# Fitting a minibinder to proteasome assembly chaperone 4

How does a small protein cover a surface where oily side chains lie among polar and charged ones? Burying the first kind is favorable, but burying the second without partners is costly. That is the problem a 73-residue minibinder faces on proteasome assembly chaperone 4 from Mucorales. Every structure and binding change here comes from a prediction model, and none is measured.

Target sequence: MATKSIIHTFYLYTRASIFFSLFFFYKLYTMITVEPEFKIYQETHLFMTEPVHFQVTGMRQSVFIWVGKEDGKLGDLSMAVPPFASHTVASSTSLLGKSVSEESKNLARKLAKRYKQQFYVSFNLNQSDDMLFVFVEKKLMEILKTIF

Starting binder: MKEYKLKNGKIRSSYDPDKNQLILEFINNEGGKISRYRLEITFIDSKDPESKRKVRAILYEDGDRYEYERTLK

Predicted complex (target, then binder):
Amino acid sequence: MATKSIIHTFYLYTRASIFFSLFFFYKLYTMITVEPEFKIYQETHLFMTEPVHFQVTGMRQSVFIWVGKEDGKLGDLSMAVPPFASHTVASSTSLLGKSVSEESKNLARKLAKRYKQQFYVSFNLNQSDDMLFVFVEKKLMEILKTIF
Amino acid sequence: MKEYKLKNGKIRSSYDPDKNQLILEFINNEGGKISRYRLEITFIDSKDPESKRKVRAILYEDGDRYEYERTLK
Repeated sequence: MATKSIIHTFYLYTRASIFFSLFFFYKLYTMITVEPEFKIYQETHLFMTEPVHFQVTGMRQSVFIWVGKEDGKLGDLSMAVPPFASHTVASSTSLLGKSVSEESKNLARKLAKRYKQQFYVSFNLNQSDDMLFVFVEKKLMEILKTIF
Repeated sequence: MKEYKLKNGKIRSSYDPDKNQLILEFINNEGGKISRYRLEITFIDSKDPESKRKVRAILYEDGDRYEYERTLK
């Protein structure tokens, strides 16, 4: 049971992937008739036996990232935009911050610069643990590679 | 508006690129108590590095409405 969060995540992705061959036919059809507006990626990964949920929504000109626990709380939100052409640092602000602000804002700036898009980043993890943040950033980068 | 479901909550989002507006809704059901957050966030871009880029936000927190503006740094 303790190792089954990864299986739950694979179950969600396997449901999407099991339709993979039919999805190629469907995707060709929808490329002709409909342009998708949103792409949604949801994964759950264990950090030291505790589930951490990742939800990444790719939108036409923006990306929303939420990382949190089973309660679905929103306790922190930052946004960033790509730097001005003459600058090296992305602009950012905190929009809602009750517990953790600098990690989400710093990551938002990094991602906005790297991918040249607006990023909204919400970390709803109840602890300031360097290992947890490294784990989260690594998983987010893996998810973002499948989008970009 | 797209919706993501969790065991104890929901997250909904939509984005209007013409208005540069993100709308987020978070709905929690924790211990039988339902809490609802809605954020309407509009980014006001400036192409001039001397000008400040701004975000206007309206937060609805269980019916209470807060409106504010933040300058990006």

Each design is compared with the reference, the best design so far, which at first is the starting binder. Edits always refer to the binder, and target residues are marked as such.

## The binder's sheet

Q: F26V/I41H changes strands 3 and 4. F26 rests on target W66, K73 and L74, and I41 on target L95 and Y120. Is the predicted binding an improvement or a regression?

A: A large regression, with no reliable placement on the target. Valine may be too short for the patch, or histidine too polar for its neighbors; this design cannot separate the two.

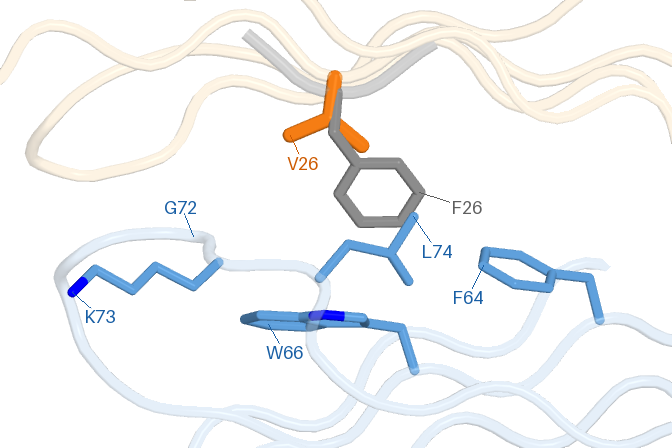
F26V laid onto the earlier pose near target W66, K73 and L74, with the old side chain gray, the new one orange and target residues blue. Only one of the repeated predictions is pictured each time, with dashes for its possible hydrogen bonds; the description keeps to bonds found in a majority of the models.

Q: In L59V/R70V, L59 of strand 5 grazes target L96, and R70 of strand 6 lies against target T93. Is this design expected to bind worse?

A: Yes, far worse, and the model finds no trustworthy pose. Both side chains lose reach, though their modest contacts hardly explain so large a drop.

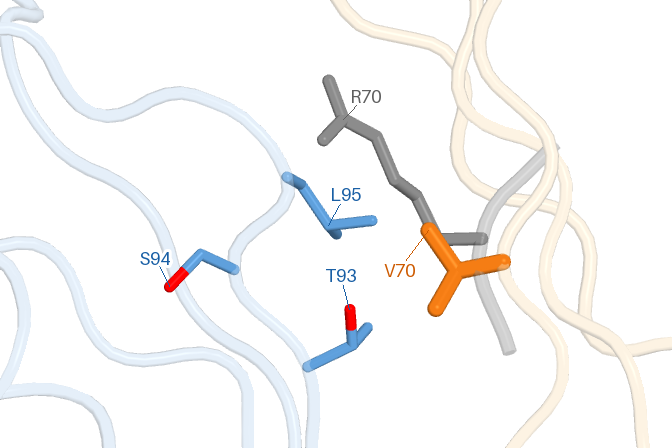
R70V laid onto the earlier pose beside target T93, S94 and L95.

## The loop after strand 4 and other sites

Q: E30, on strand 3, sits near the like-charged target D71, while loop residue S46 only brushes target F84. Does E30D/S46I make a better or a worse predicted binder?

A: A much better one, and the new reference. D30 forms a salt bridge with target K73, and I46 nestles against target V81, P82, Q117 and Q118. Relieved repulsion and added burial could both contribute.

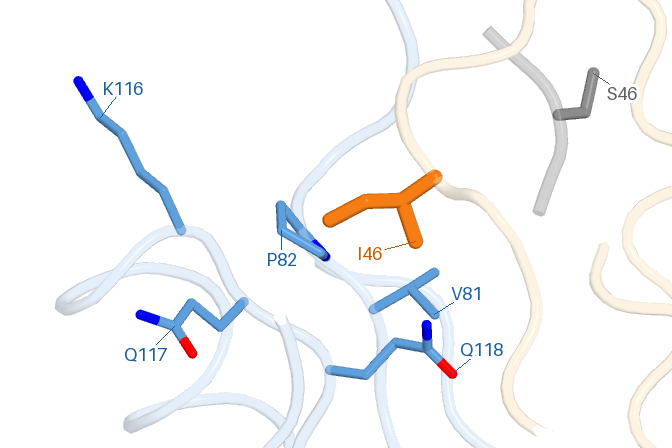
S46I, with the old binder laid onto the new pose, near target V81, P82, Q117 and Q118.

Q: Y37, on strand 4, skims target L74. Loop residue I44 contacts target V81 and Q118, with a backbone hydrogen bond to the latter. Is Y37F/I44F a predicted gain or loss?

A: A large loss, leaving no dependable pose. Position 37 gives up only a hydroxyl, so crowding by the new ring at 44 is plausible, though unproven.

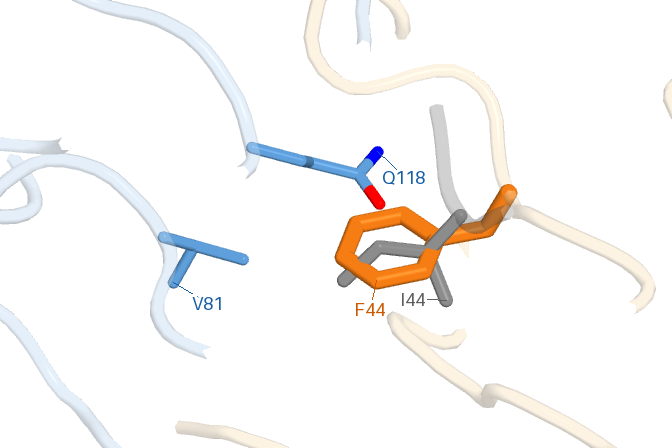
I44F with target V81 and Q118.

Q: Y4M/I44K alters that same isoleucine along with Y4 of strand 1, which touches target I40 and Q42. Should we expect weaker binding?

A: Yes, much weaker. M4 lies against target Q42 and H53, but K44 has no lasting contact, and I46 leaves target V81 and P82. Lysine may unsettle the loop, although losing the tyrosine could also matter.

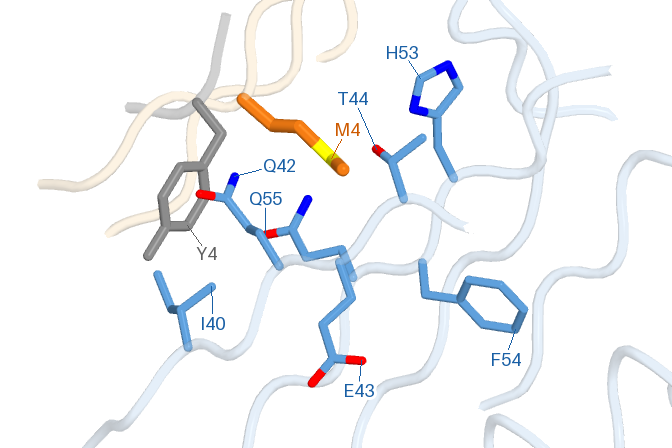
Y4M near target I40, Q42 and H53.

Q: Loop residue N8 touches target D71 and bonds backbone to backbone with target E70. F43, in another loop, meets target M59, S62 and Y120. R70 touches target T93 and hydrogen-bonds to the target S94 backbone. Is N8K/F43Q/R70K predicted to help or hurt?

A: It helps, and becomes the reference. K8 keeps the backbone bond and adds a salt bridge to target E70. Q43 hydrogen-bonds to target S62 while staying on target Y120, and K70 retains only target T93. I46 also engages target Q61. Better polar pairing probably underlies the shared gain.

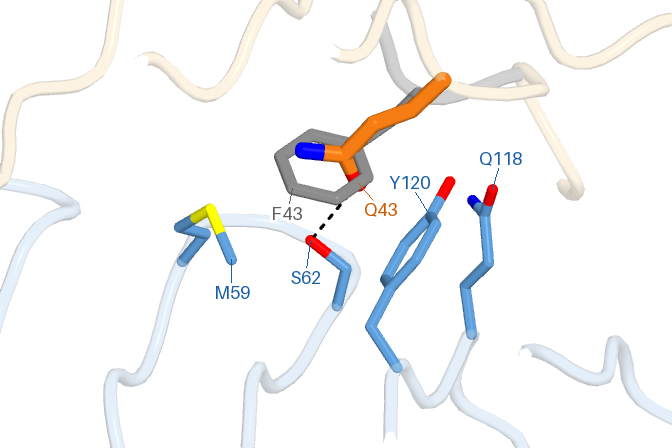
F43Q among target M59, S62, Q118 and Y120.

## The strand faces and their margins

Q: Loop residue K7 leans on target E70, and L24 of strand 3 on target F64. Does the model rate K7N/L24Q an improvement or a regression?

A: Neither; it performs on par, so the reference stays. N7 hydrogen-bonds to target E70, and Q24 to target Q55 while still touching target F64. These bonds may simply repay the lost charge and hydrophobicity.

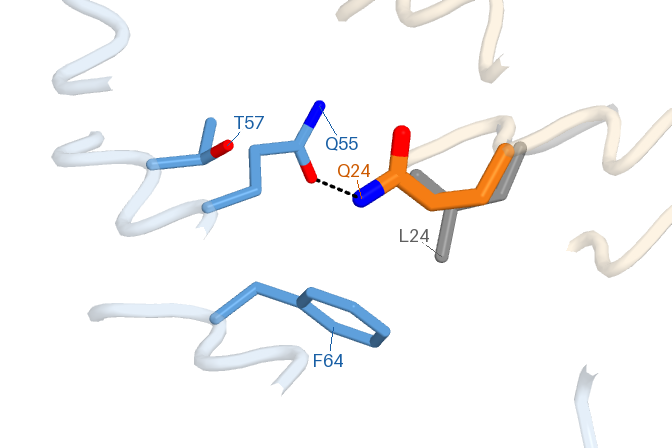
L24Q with target Q55, T57 and F64.

Q: L6, on strand 1, contacts target H53, W66 and E70. V55, on strand 5, contacts target M79 and Y120. Is L6V/V55T predicted to bind worse?

A: Yes, far worse. V6 keeps its partners and adds target D71, but T55 loses target Y120, and I46 parts from target Q61. A hydroxyl in an oily patch is a likely cost, and the shorter V6 may fit less snugly.

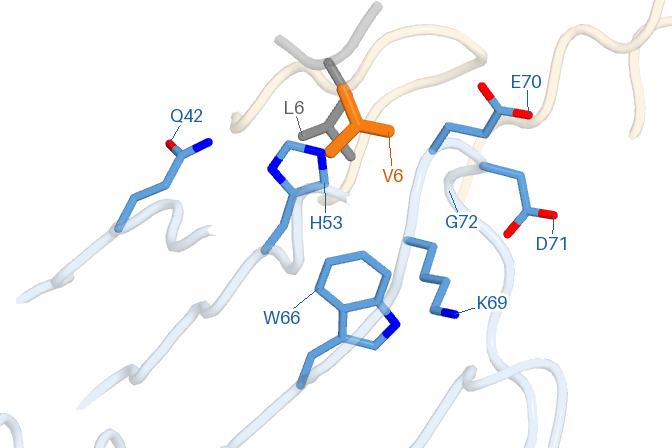
L6V near target H53, W66, E70 and D71.

Q: Y37 now has no consistent target partner, and loop residue K47 rests against target Q61. Does Y37Q/K47D give a better or a worse modelled binder?

A: A better one, which takes over as the reference. Q37 touches target L74 and hydrogen-bonds to its backbone, while D47 hydrogen-bonds to target Q61. Either bond could explain the gain, which comes even though D30 loses its salt bridge.

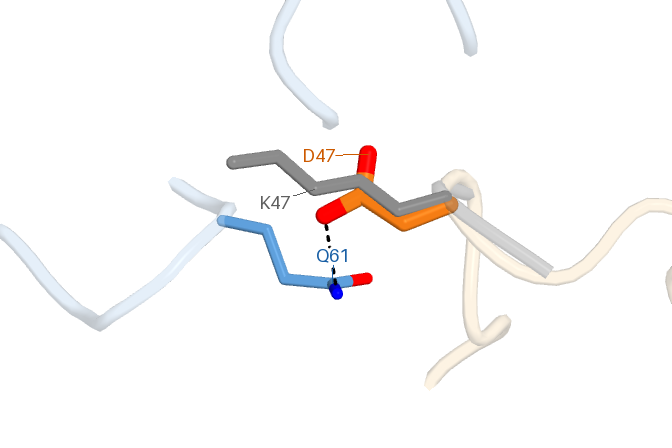
K47D beside target Q61.

## Around target Q61, V81 and L95

Q: I44 bonds through its backbone to target Q118, and Y68 of strand 6 covers target L95 and L96. In predicted binding, is I44K/Y68R a step forward or back?

A: A step back. K44 keeps the backbone bond, but nearby D45 loses its hydrogen bond to target Q61 and I46 slips off target V81. R68 hardly reaches the leucines. Isoleucine at 44 may shape the loop, and arginine probably covers leucines less well than a ring does.

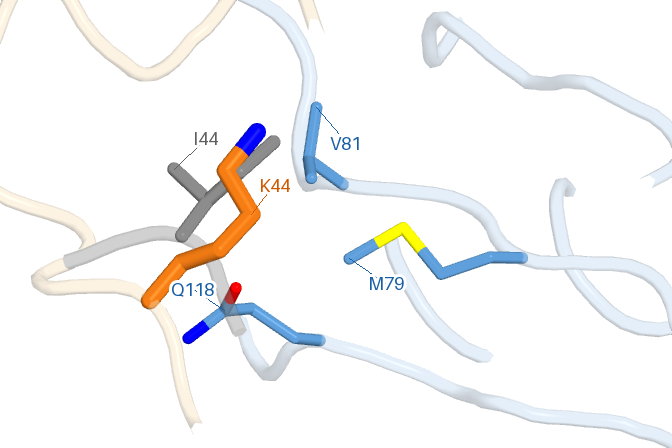
I44K near target M79, V81 and Q118.

Q: I46 spans target Q61, V81, P82, Q117 and Q118, and loop residue R53 lies on target F84. Is I46A/R53K expected to bind worse?

A: Yes, worse. A46 holds no stable contact, K53 merely grazes target Q61, and the bonds from I44 and D45 disappear. This suggests that I46 anchors the loop, though R53K may share the cost.

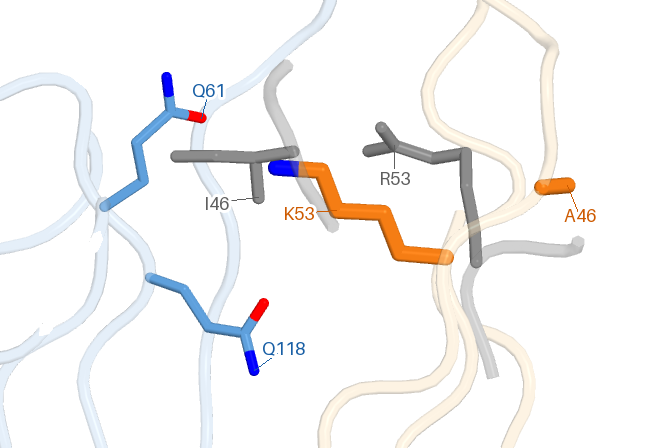
I46A/R53K, with the old binder laid onto the new pose, near target Q61 and Q118.

Q: D30 currently lacks a steady partner, while loop residue L72 sits on target M79, V81, S91 and T93. Does D30E/L72F improve or worsen the prediction?

A: Neither; it stays comparable and is not kept. E30 forms a salt bridge with target K73, and F72 extends to target S92, while I46 loses target V81. The site seems to accept a ring without rewarding it.

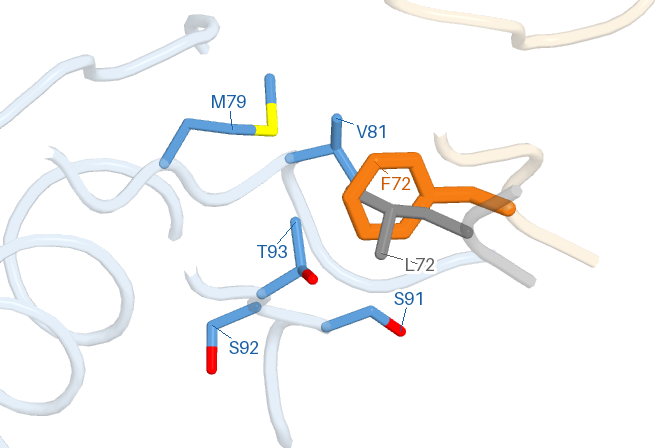
L72F with target M79, V81, S91, S92 and T93.

Q: F26L/Y68R/L72F combines the edits just seen at 68 and 72 with one at F26, which now touches target W66, G72 and L74. Is it a computed improvement or regression?

A: A regression. L26 trades target W66 for target K73. R68 keeps target L95 and bonds to the target S94 backbone, but loses target L96, while F72 behaves as before. Y68R, shared with an earlier losing design, is a reasonable suspect.

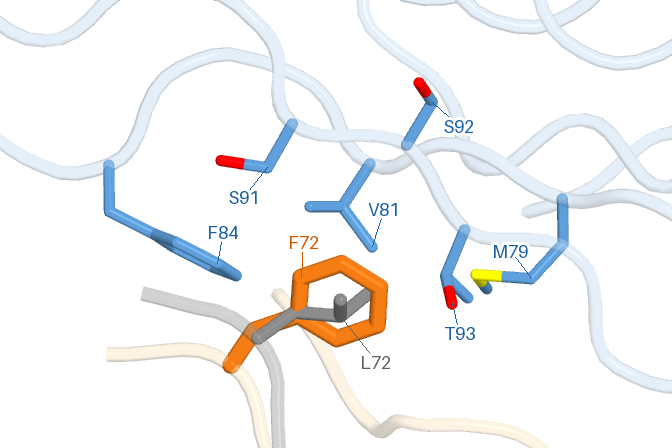
L72F near target M79, V81, F84 and T93.

## The first hairpin and the interface edges

Q: Y4 now lies across target Q42, H53 and Q55, hydrogen-bonding to target T44 and the target E43 backbone. G9, on strand 2, brushes target E70 and D71. Is Y4E/G9H predicted to bind worse?

A: Yes, worse. E4 retains only target Q42. H9 touches target G72, and K8 loses its backbone bond to target E70. Glutamate probably cannot replace the ring, and histidine may distort the turn.

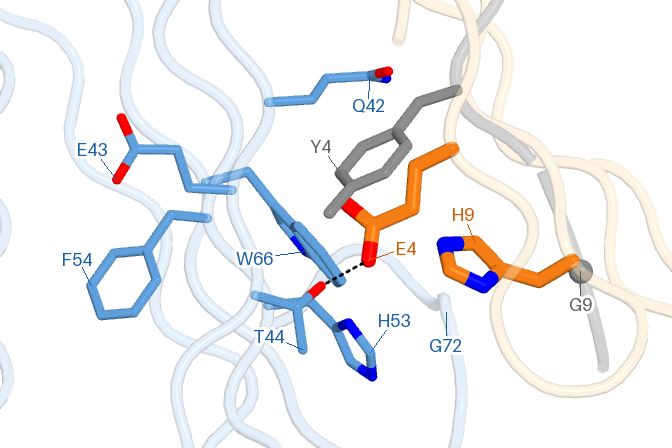
Y4E/G9H near target Q42, E43, T44, H53 and G72.

Q: I11, on strand 2, presses on target W66, and the binder's terminal K73 skims target F84 and S91. Does I11G/K73N yield a better or a worse predicted binder?

A: A worse one, with a shifted pose. N73 gains a backbone bond with target S92, but G11 loses contact and Y4 moves off target Q42. Glycine likely both uncovers the tryptophan and loosens the strand.

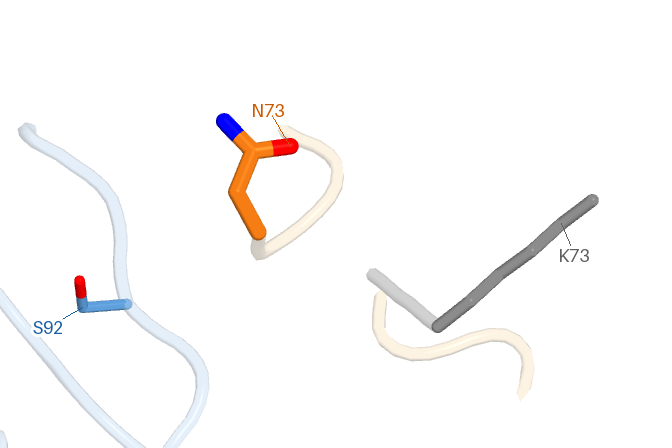
K73N, with the old binder laid onto the new pose, beside target S92.

Q: D30E/L72F/K73N joins the edits tried at unpartnered D30, at L72 by target M79 and V81, and at the lightly touching terminus. Is it a predicted gain or loss?

A: Neither; it roughly matches the reference, which stays. E30 now sits near the like-charged target D71, F72 again adds target S92, and N73 grazes target F84 and H87. Adding K73N to D30E/L72F changes little, which points to I11G for the preceding loss.

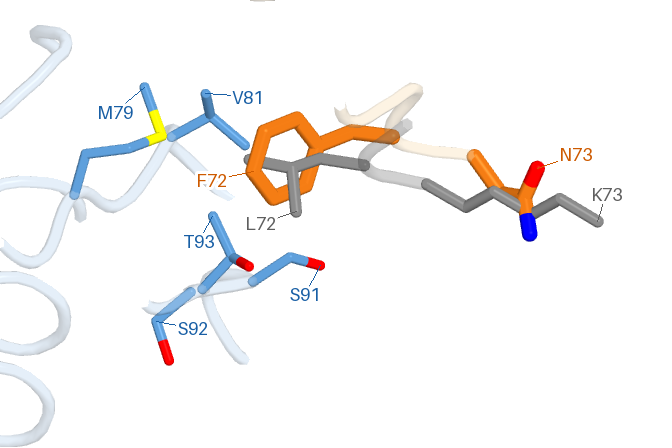
L72F/K73N with target M79, V81, S91, S92 and T93.

Q: K2, on strand 1, touches target F38 and I40. K8 contacts target E70 and D71, with a salt bridge to the former, and S14 of strand 2 brushes target F38. Is K2M/K8H/S14M expected to bind worse?

A: No, about equally, and it is not kept. M2 retains target I40, and M14 stays marginal. H8 loses the salt bridge but preserves the backbone bond, so the charge appears dispensable here.

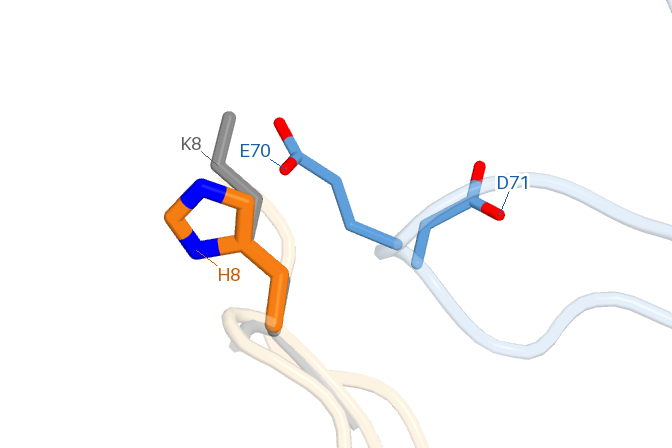
K8H beside target E70 and D71.

Q: F26 contacts target W66, G72 and L74, and loop residue D45 hydrogen-bonds to target Q61. Does F26L/D45G leave a better or a worse predicted binder?

A: Neither; it is comparable, so the reference stands. L26 keeps the same partners, and G45 has none that persist. Leucine seems large enough here, which further implicates Y68R in the F26L/Y68R/L72F loss.

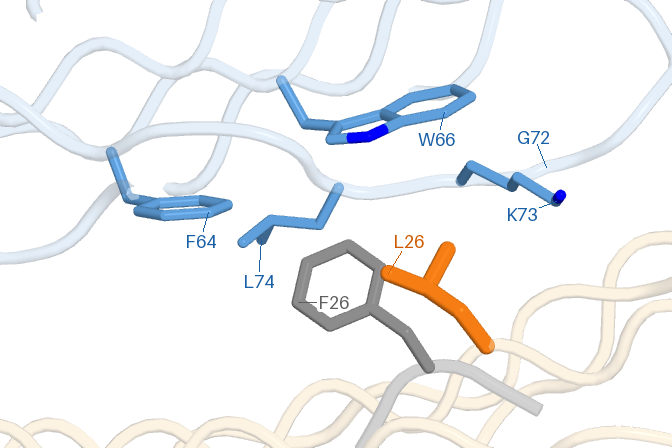
F26L near target W66, G72 and L74.

## What the target asks of a binder

The best design carries N8K/E30D/Y37Q/F43Q/S46I/K47D/R70K. Its modelled interface is confident, and it is predicted to bind far better than the starting binder.

Final sequence: MKEYKLKKGKIRSSYDPDKNQLILEFINNDGGKISRQRLEITQIDIDDPESKRKVRAILYEDGDRYEYEKTLK

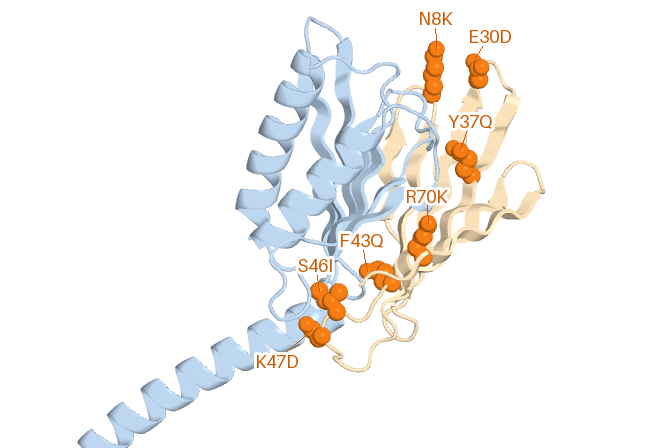
The final complex, with the target pale blue, the binder pale orange and side chains that differ from the start as orange spheres.

Because edits come in groups, preferences at single positions remain inferences. The predictions favor hydrophobic cover across the target's strands: binder L6, I11 and phenylalanine or leucine at 26 around target W66; I41 and V55 at target Y120; Y68 over target L95 and L96; and leucine or phenylalanine at 72 by target M79 and V81. They also favor isoleucine at both 44 and 46, in the loop facing target Q61, V81 and Q118.

At the margins, they favor side chains that can hydrogen-bond: binder Y4 to target T44, Q37 to the target L74 backbone, Q43 to target S62 and D47 to target Q61. The salt bridges from binder positions 8 and 30 appear optional. The predictions argue against stripping side chains at 11 or 46, putting lysine or phenylalanine at 44, replacing tyrosine at 4 or 68, and introducing polar groups at 41 or 55.